Designing an antibody against a bacterial RusA family nuclease

The surface this antibody covers has two parts: a helical stretch rich in acidic side chains, and a neighbouring patch of strands and loops. It belongs to a bacterial crossover junction endodeoxyribonuclease of the RusA family. All structures and binding outcomes described here come from computation, and none has been measured.

The target sequence is: MIELPITPVPKPRMTRADRWKQRECVIRYWEFKDNIRSEFHDNNYTFPVPAHVIFLMPIPQSWSQKKQQKMLGQPHLQRPDKDNLEKAILDALFEEDSHVWDGRVSKFWSRTGKILIKEITPCCYIFD

The starting antibody Fv has these heavy and light variable domains: VH: EVKLVESGGGLVQPGGSLRLSCATSGFDFDTLNMAWVRQPPGKALEWLAFIRHYYRRGTTDYSASVKGRFTISRDNSQSILYLQMNTLRAEDSATYYCARGKGTYGILAYWGQGTLVTVSA VL: QVLMTQTPLSLPVSLGDQASISCRSSQSLVDSDGNSYLEWYLQKPGQSPKLLIYKADYRQSGVPDRFSGSGSGTDFTLKISRVEAEDLGVYYCFQSLKSPYTFGGGTKLEIK

Numbering runs sequentially along each chain, and antibody residues are labelled heavy or light. At the start, the heavy chain lies along the helix, with heavy R56 forming salt bridges to target E24 and E31, and heavy K102 to target E39 and D42. The light chain mainly covers target P5, T7 and T112 to K114. Each design is made from the current lead and compared with it.

What happens when heavy R57N in CDR-H2 is combined with light V30L in CDR-L1? Computed binding goes up. Heavy position 57 has no stable contact with the target as either residue, while the longer leucine packs against target Q61, which valine only grazed. Heavy Y55 also gains packing and a hydrogen bond with target D34, and heavy Y110 settles against target D42. The leucine's reach is a plausible cause, but the two mutations arrive together and neither can take the credit. This design becomes the current lead.

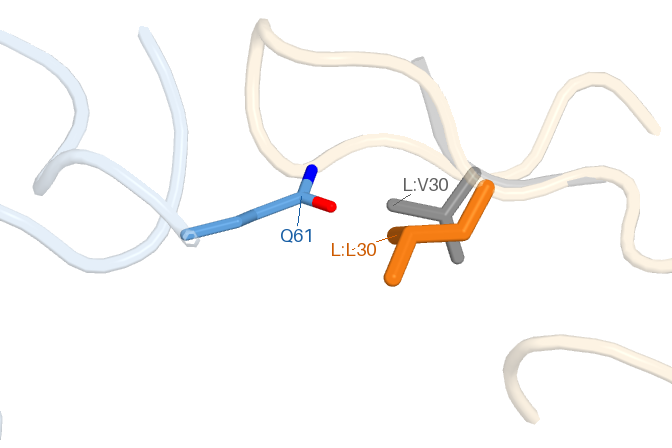
Light V30L beside target Q61, with the old side chain in gray, the new one in orange and the target in blue. Only one of the repeated predictions is pictured each time, with dashes for its possible hydrogen bonds; the text counts only contacts that most of the models share.

How does heavy T31L, in CDR-H1, fare? It comes out behind in the prediction. Leucine rests on target D34 as threonine did, but heavy Y55 loses both its packing and its hydrogen bond there, and heavy Y110 stops packing on target D42. A larger, nonpolar side chain may crowd the tyrosine away from the aspartate. Threonine stays.

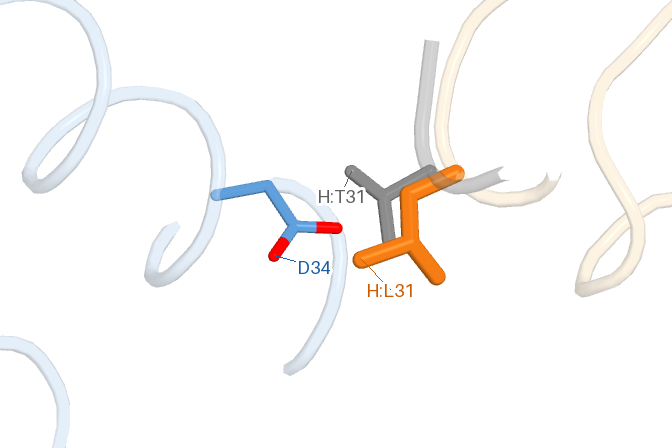
Heavy T31L beside target D34.

What does light N35Y do in CDR-L1? This mutation is predicted to be advantageous. Asparagine packed only on target T112, whereas tyrosine lies across target P5, T112 and G113 and hydrogen bonds to the G113 backbone. Proline and glycine offer good surfaces for a flat ring, which probably explains the gain. Nearby, light Y58 trades packing on target K114 for a hydrogen bond to target E3. Light Y35 is carried forward.

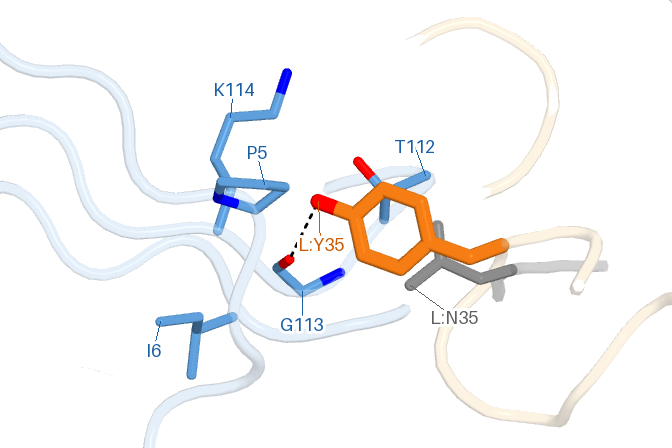
Light N35Y with target P5, I6, T112, G113 and K114.

And a tyrosine in CDR-H2, with heavy R56Y? Computed binding falls sharply, and the antibody can no longer be placed on the target with confidence. Arginine paired with target E24 and E31 while packing on target I27. Tyrosine has no charge to offer the glutamates, a likely reason for the loss, though its own contacts cannot be read from so uncertain a structure. The lead keeps its arginine.

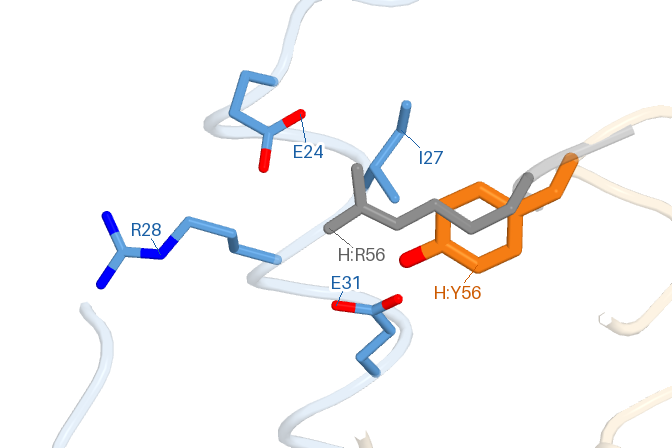
Heavy R56Y laid onto the earlier design's pose, with target E24, I27, R28 and E31.

What about heavy H53Y, in the same loop? The design is expected to be a much weaker binder. Tyrosine packs on target E31 and hydrogen bonds to it, just as histidine did, and the only bond lost is a distant one between heavy Y110 and target D42. The larger ring may fit less comfortably, but the contacts do not explain a drop this large. Histidine is retained.

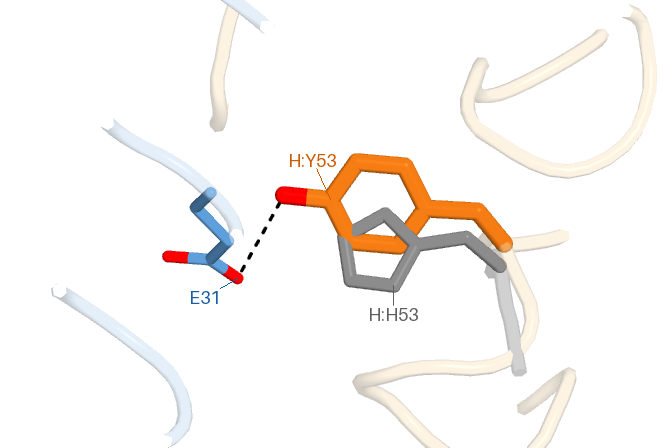
Heavy H53Y beside target E31.

Where does heavy G106R, in CDR-H3, take the design? It moves ahead in the prediction. Neither glycine nor arginine makes a lasting contact with the target, so the effect appears indirect. Heavy Y55 and T104 gain packing on target E31, and the heavy T104 backbone hydrogen bonds to target N35, while heavy Y110 loses its bond to target D42. Replacing a flexible glycine may steady the loop, and positive charge may suit the acidic helix. This is the new lead.

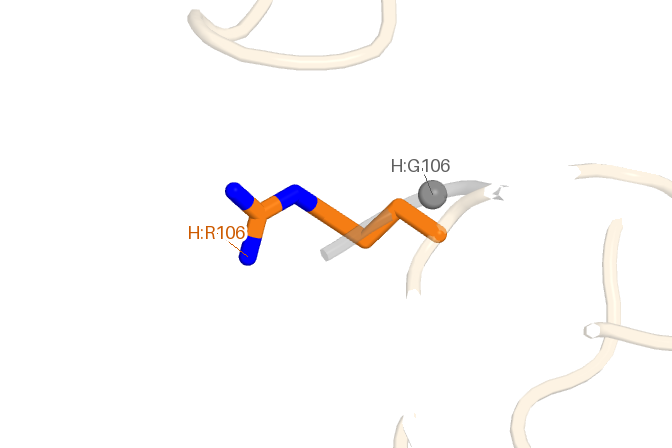
Heavy G106R, with no target residue close enough to be drawn.

What follows from replacing another CDR-H3 glycine, with heavy G103D? The mutation is predicted to be severely damaging. Glycine only brushed target N35 and S38. Aspartate packs on the first and hydrogen bonds to the second, but it also brings a negative charge close to target E39 and D42, and heavy Y55 loses its packing on target E31. Repulsion probably outweighs the new contacts, and the glycine stays.

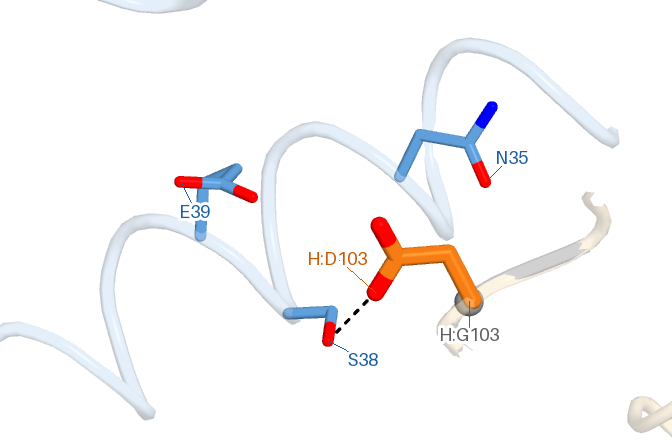
Heavy G103D with target N35, S38 and E39.

How do light L30R and light S32T behave together in CDR-L1? Computed binding is essentially unchanged. Arginine makes only glancing contact with target Q61, where leucine packed, and threonine skims target P58 and Q61 as serine did. This edge of the interface seems permissive, although one mutation could be offsetting the other. Neither is kept.

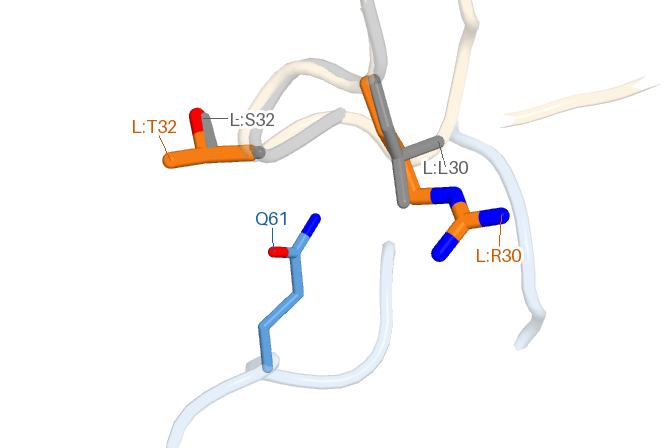
Light L30R and light S32T near target Q61.

What is the effect of light Y35R? The prediction puts it behind the current lead. Arginine still packs on target P5 and T112 and still hydrogen bonds to the G113 backbone, but it no longer packs on G113. Heavy Y55 also loses its packing on target E31. The comparison suggests that the hydrogen bond alone is not enough and that the broad face of the ring matters. Tyrosine remains.

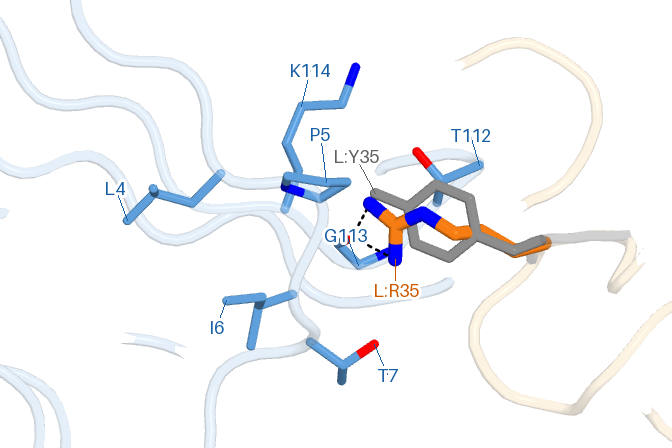
Light Y35R with target P5, T112, G113 and their neighbours.

How does CDR-L2 respond to light K55Y? The mutation is predicted to be tolerated, with no real gain or loss. Lysine hydrogen bonded to the backbone of target P5, and tyrosine packs on that proline instead. Elsewhere, heavy Y105 gains a hydrogen bond to target N35 and heavy K102 loses its salt bridge to target D42. These exchanges appear to balance, and the lead is unchanged.

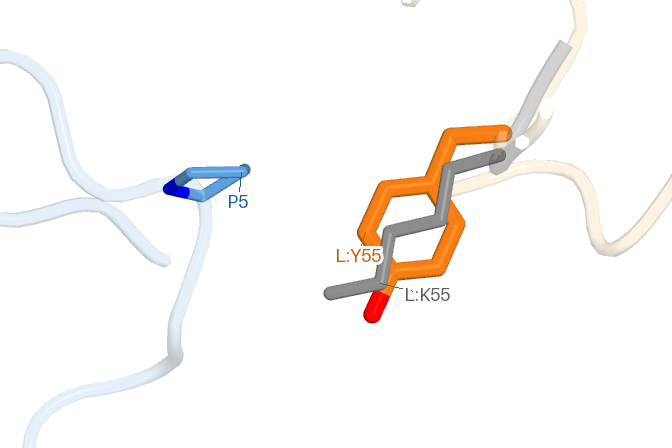
Light K55Y beside target P5.

What comes of pairing heavy R56I with light Y35M? Computed binding goes down steeply. Isoleucine keeps the packing on target I27 but gives up the salt bridges to E24 and E31. Methionine keeps target P5 and T112 but neither packs on nor hydrogen bonds to G113. Heavy Y55's packing on target E31 and light Y58's bond to target E3 also disappear. The loss cannot be divided between the mutations, though it agrees with the earlier single changes at both positions. Both are discarded.

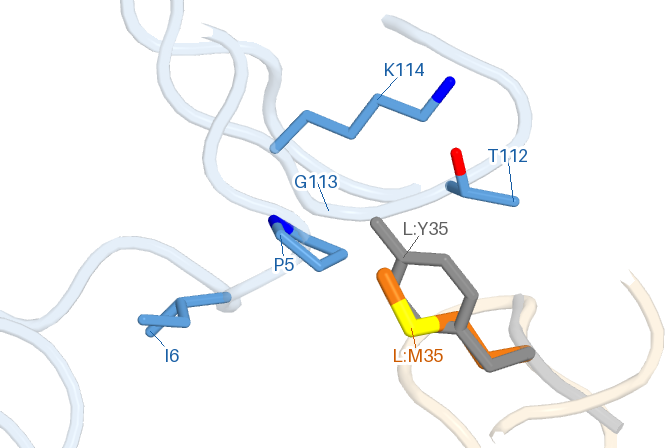
Light Y35M with target P5, I6, T112, G113 and K114.

And heavy T104R in CDR-H3, together with light S61A in CDR-L2? This design is expected to be a weaker binder. Arginine forms a salt bridge with target D34 and packs on E31, D34 and N35. It keeps the backbone hydrogen bond to target N35 but loses the one from threonine's side chain, and heavy Y55 no longer packs on target E31 or D34. Alanine replaces serine's hydrogen bond to the target D42 backbone with simple packing, and light Y58 gains packing on target E3. Either mutation could be responsible, but a new salt bridge evidently does not guarantee a better prediction. Neither is adopted.

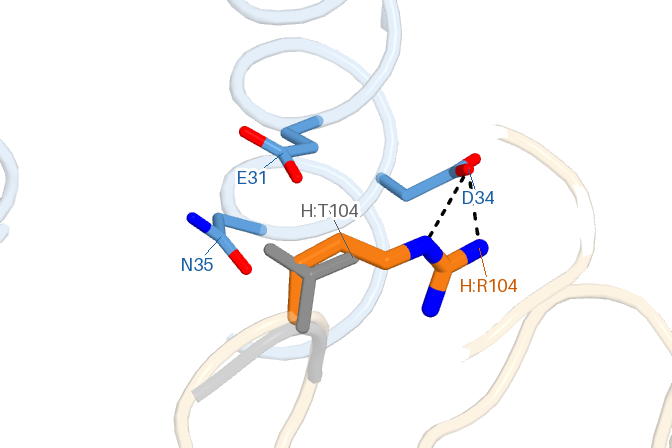
Heavy T104R with target E31, D34 and N35.

What happens one position along, with heavy Y105L? It comes out level with the current lead. Tyrosine packed on target N35, which leucine hardly reaches. Meanwhile heavy T104 gains a hydrogen bond to the target E31 backbone and packing on D34, perhaps making up the difference. The ring seems dispensable here, but with nothing gained the lead keeps it.

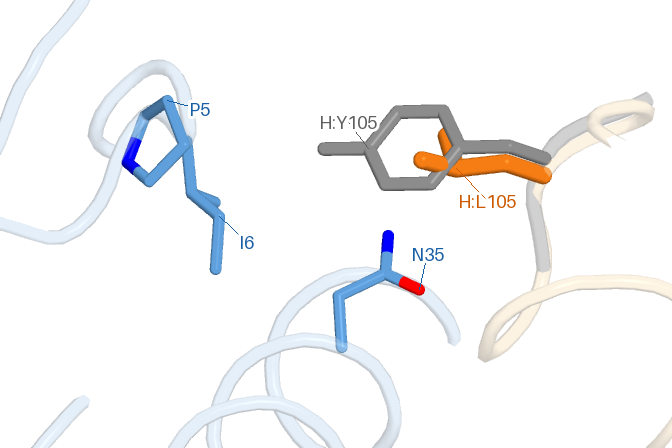
Heavy Y105L with target P5, I6 and N35.

What does light K55L do? Computed binding holds about steady. Like tyrosine before it, leucine exchanges the hydrogen bond to the target P5 backbone for packing on the proline. Three quite different side chains give similar predictions, suggesting that either kind of contact will serve. Lysine stays.

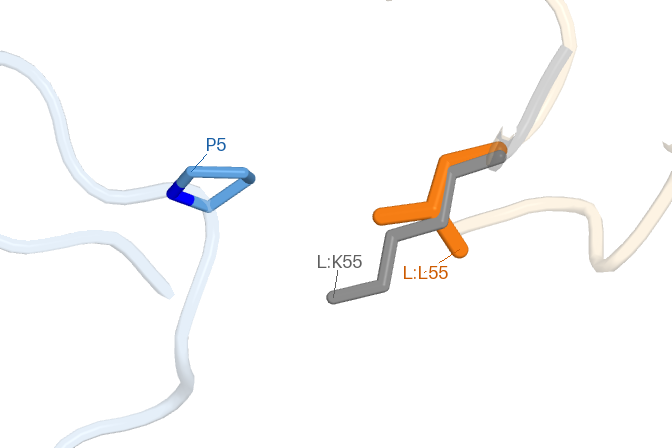
Light K55L beside target P5.

How does light G34A, in CDR-L1, compare? It is predicted to be damaging. Glycine lay lightly against target Q61, R111 and T112. Alanine packs on T112, but light D33 loses its backbone-to-backbone hydrogen bond with target G113, and light L30 comes off target Q61. Heavy Y110 regains its bond to target D42, apparently without compensating. The loop may need glycine's small size or backbone freedom to sit properly, and glycine is kept.

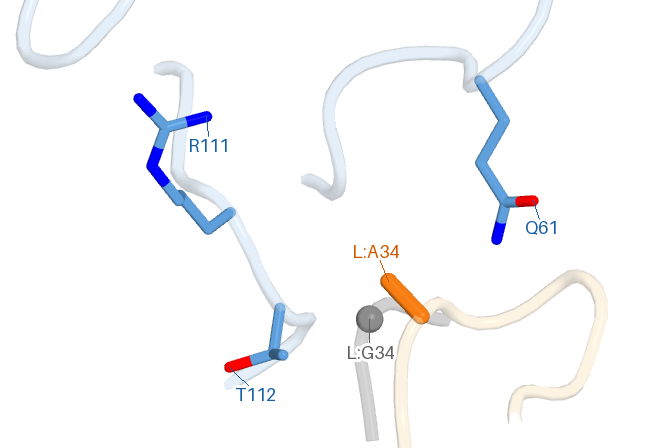
Light G34A with target Q61, R111 and T112.

What about light D31T, in the same loop? The prediction barely moves. The aspartate's backbone hydrogen bonded to target Q61, whereas threonine has no consistent contact. Light L30 also loses its packing on Q61, while light D33 gains a hydrogen bond to target T7. Once again the contacts with Q61 seem expendable, and the lead stands.

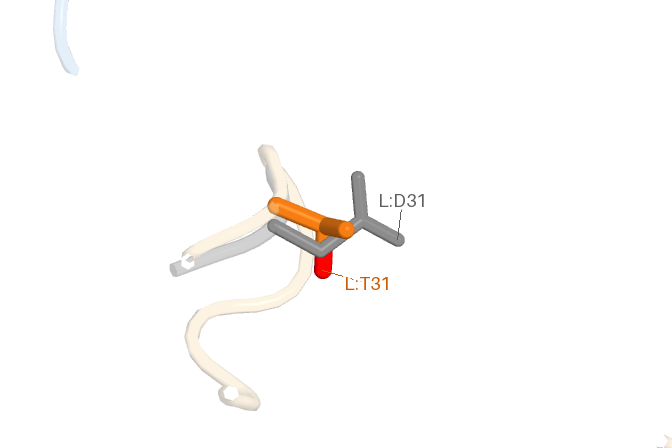
Light D31T, with no target residue close enough to be drawn.

The best design overall carries heavy R57N, heavy G106R, light V30L and light N35Y. Its interface is modelled with confidence, and it is expected to be a much stronger binder than the starting antibody.

Its sequences are: VH: EVKLVESGGGLVQPGGSLRLSCATSGFDFDTLNMAWVRQPPGKALEWLAFIRHYYRNGTTDYSASVKGRFTISRDNSQSILYLQMNTLRAEDSATYYCARGKGTYRILAYWGQGTLVTVSA VL: QVLMTQTPLSLPVSLGDQASISCRSSQSLLDSDGYSYLEWYLQKPGQSPKLLIYKADYRQSGVPDRFSGSGSGTDFTLKISRVEAEDLGVYYCFQSLKSPYTFGGGTKLEIK

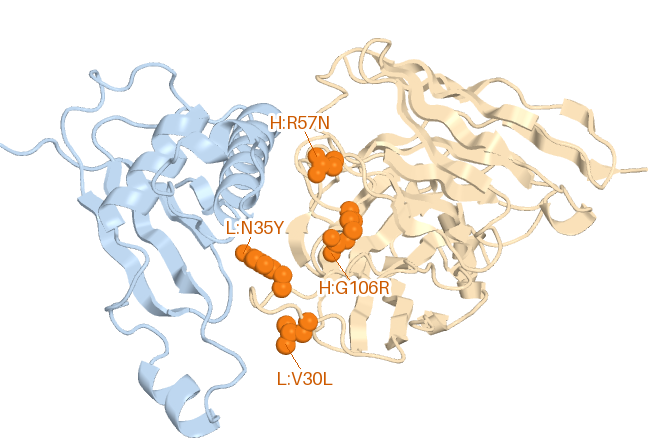
The whole final complex, with the target in pale blue, the antibody in pale orange and the side chains that differ from the start as orange spheres.

On the target's acidic helix, the predictions favor a long, positive side chain at heavy 56, where arginine pairs with target E24 and E31, and histidine over tyrosine at heavy 53. The better designs also keep heavy Y55 against target D34, with a small threonine at heavy 31, and have heavy T104 bonded to target N35 and heavy K102 facing target E39. Arginine is preferred to glycine at heavy 106, although it makes no steady contact.

On the strand and loop patch, they favor tyrosine at light 35, covering target P5, T112 and G113, and glycine at light 34, which appears to preserve the backbone bond between light D33 and target G113. Light 55, heavy 105 and the light residues around target Q61 leave more freedom. The changes the predictions disfavor are negative charge near target E39 and D42, loss of the charge at heavy 56, and extra bulk that disturbs a neighbour's contacts, even when the new side chain makes contacts of its own.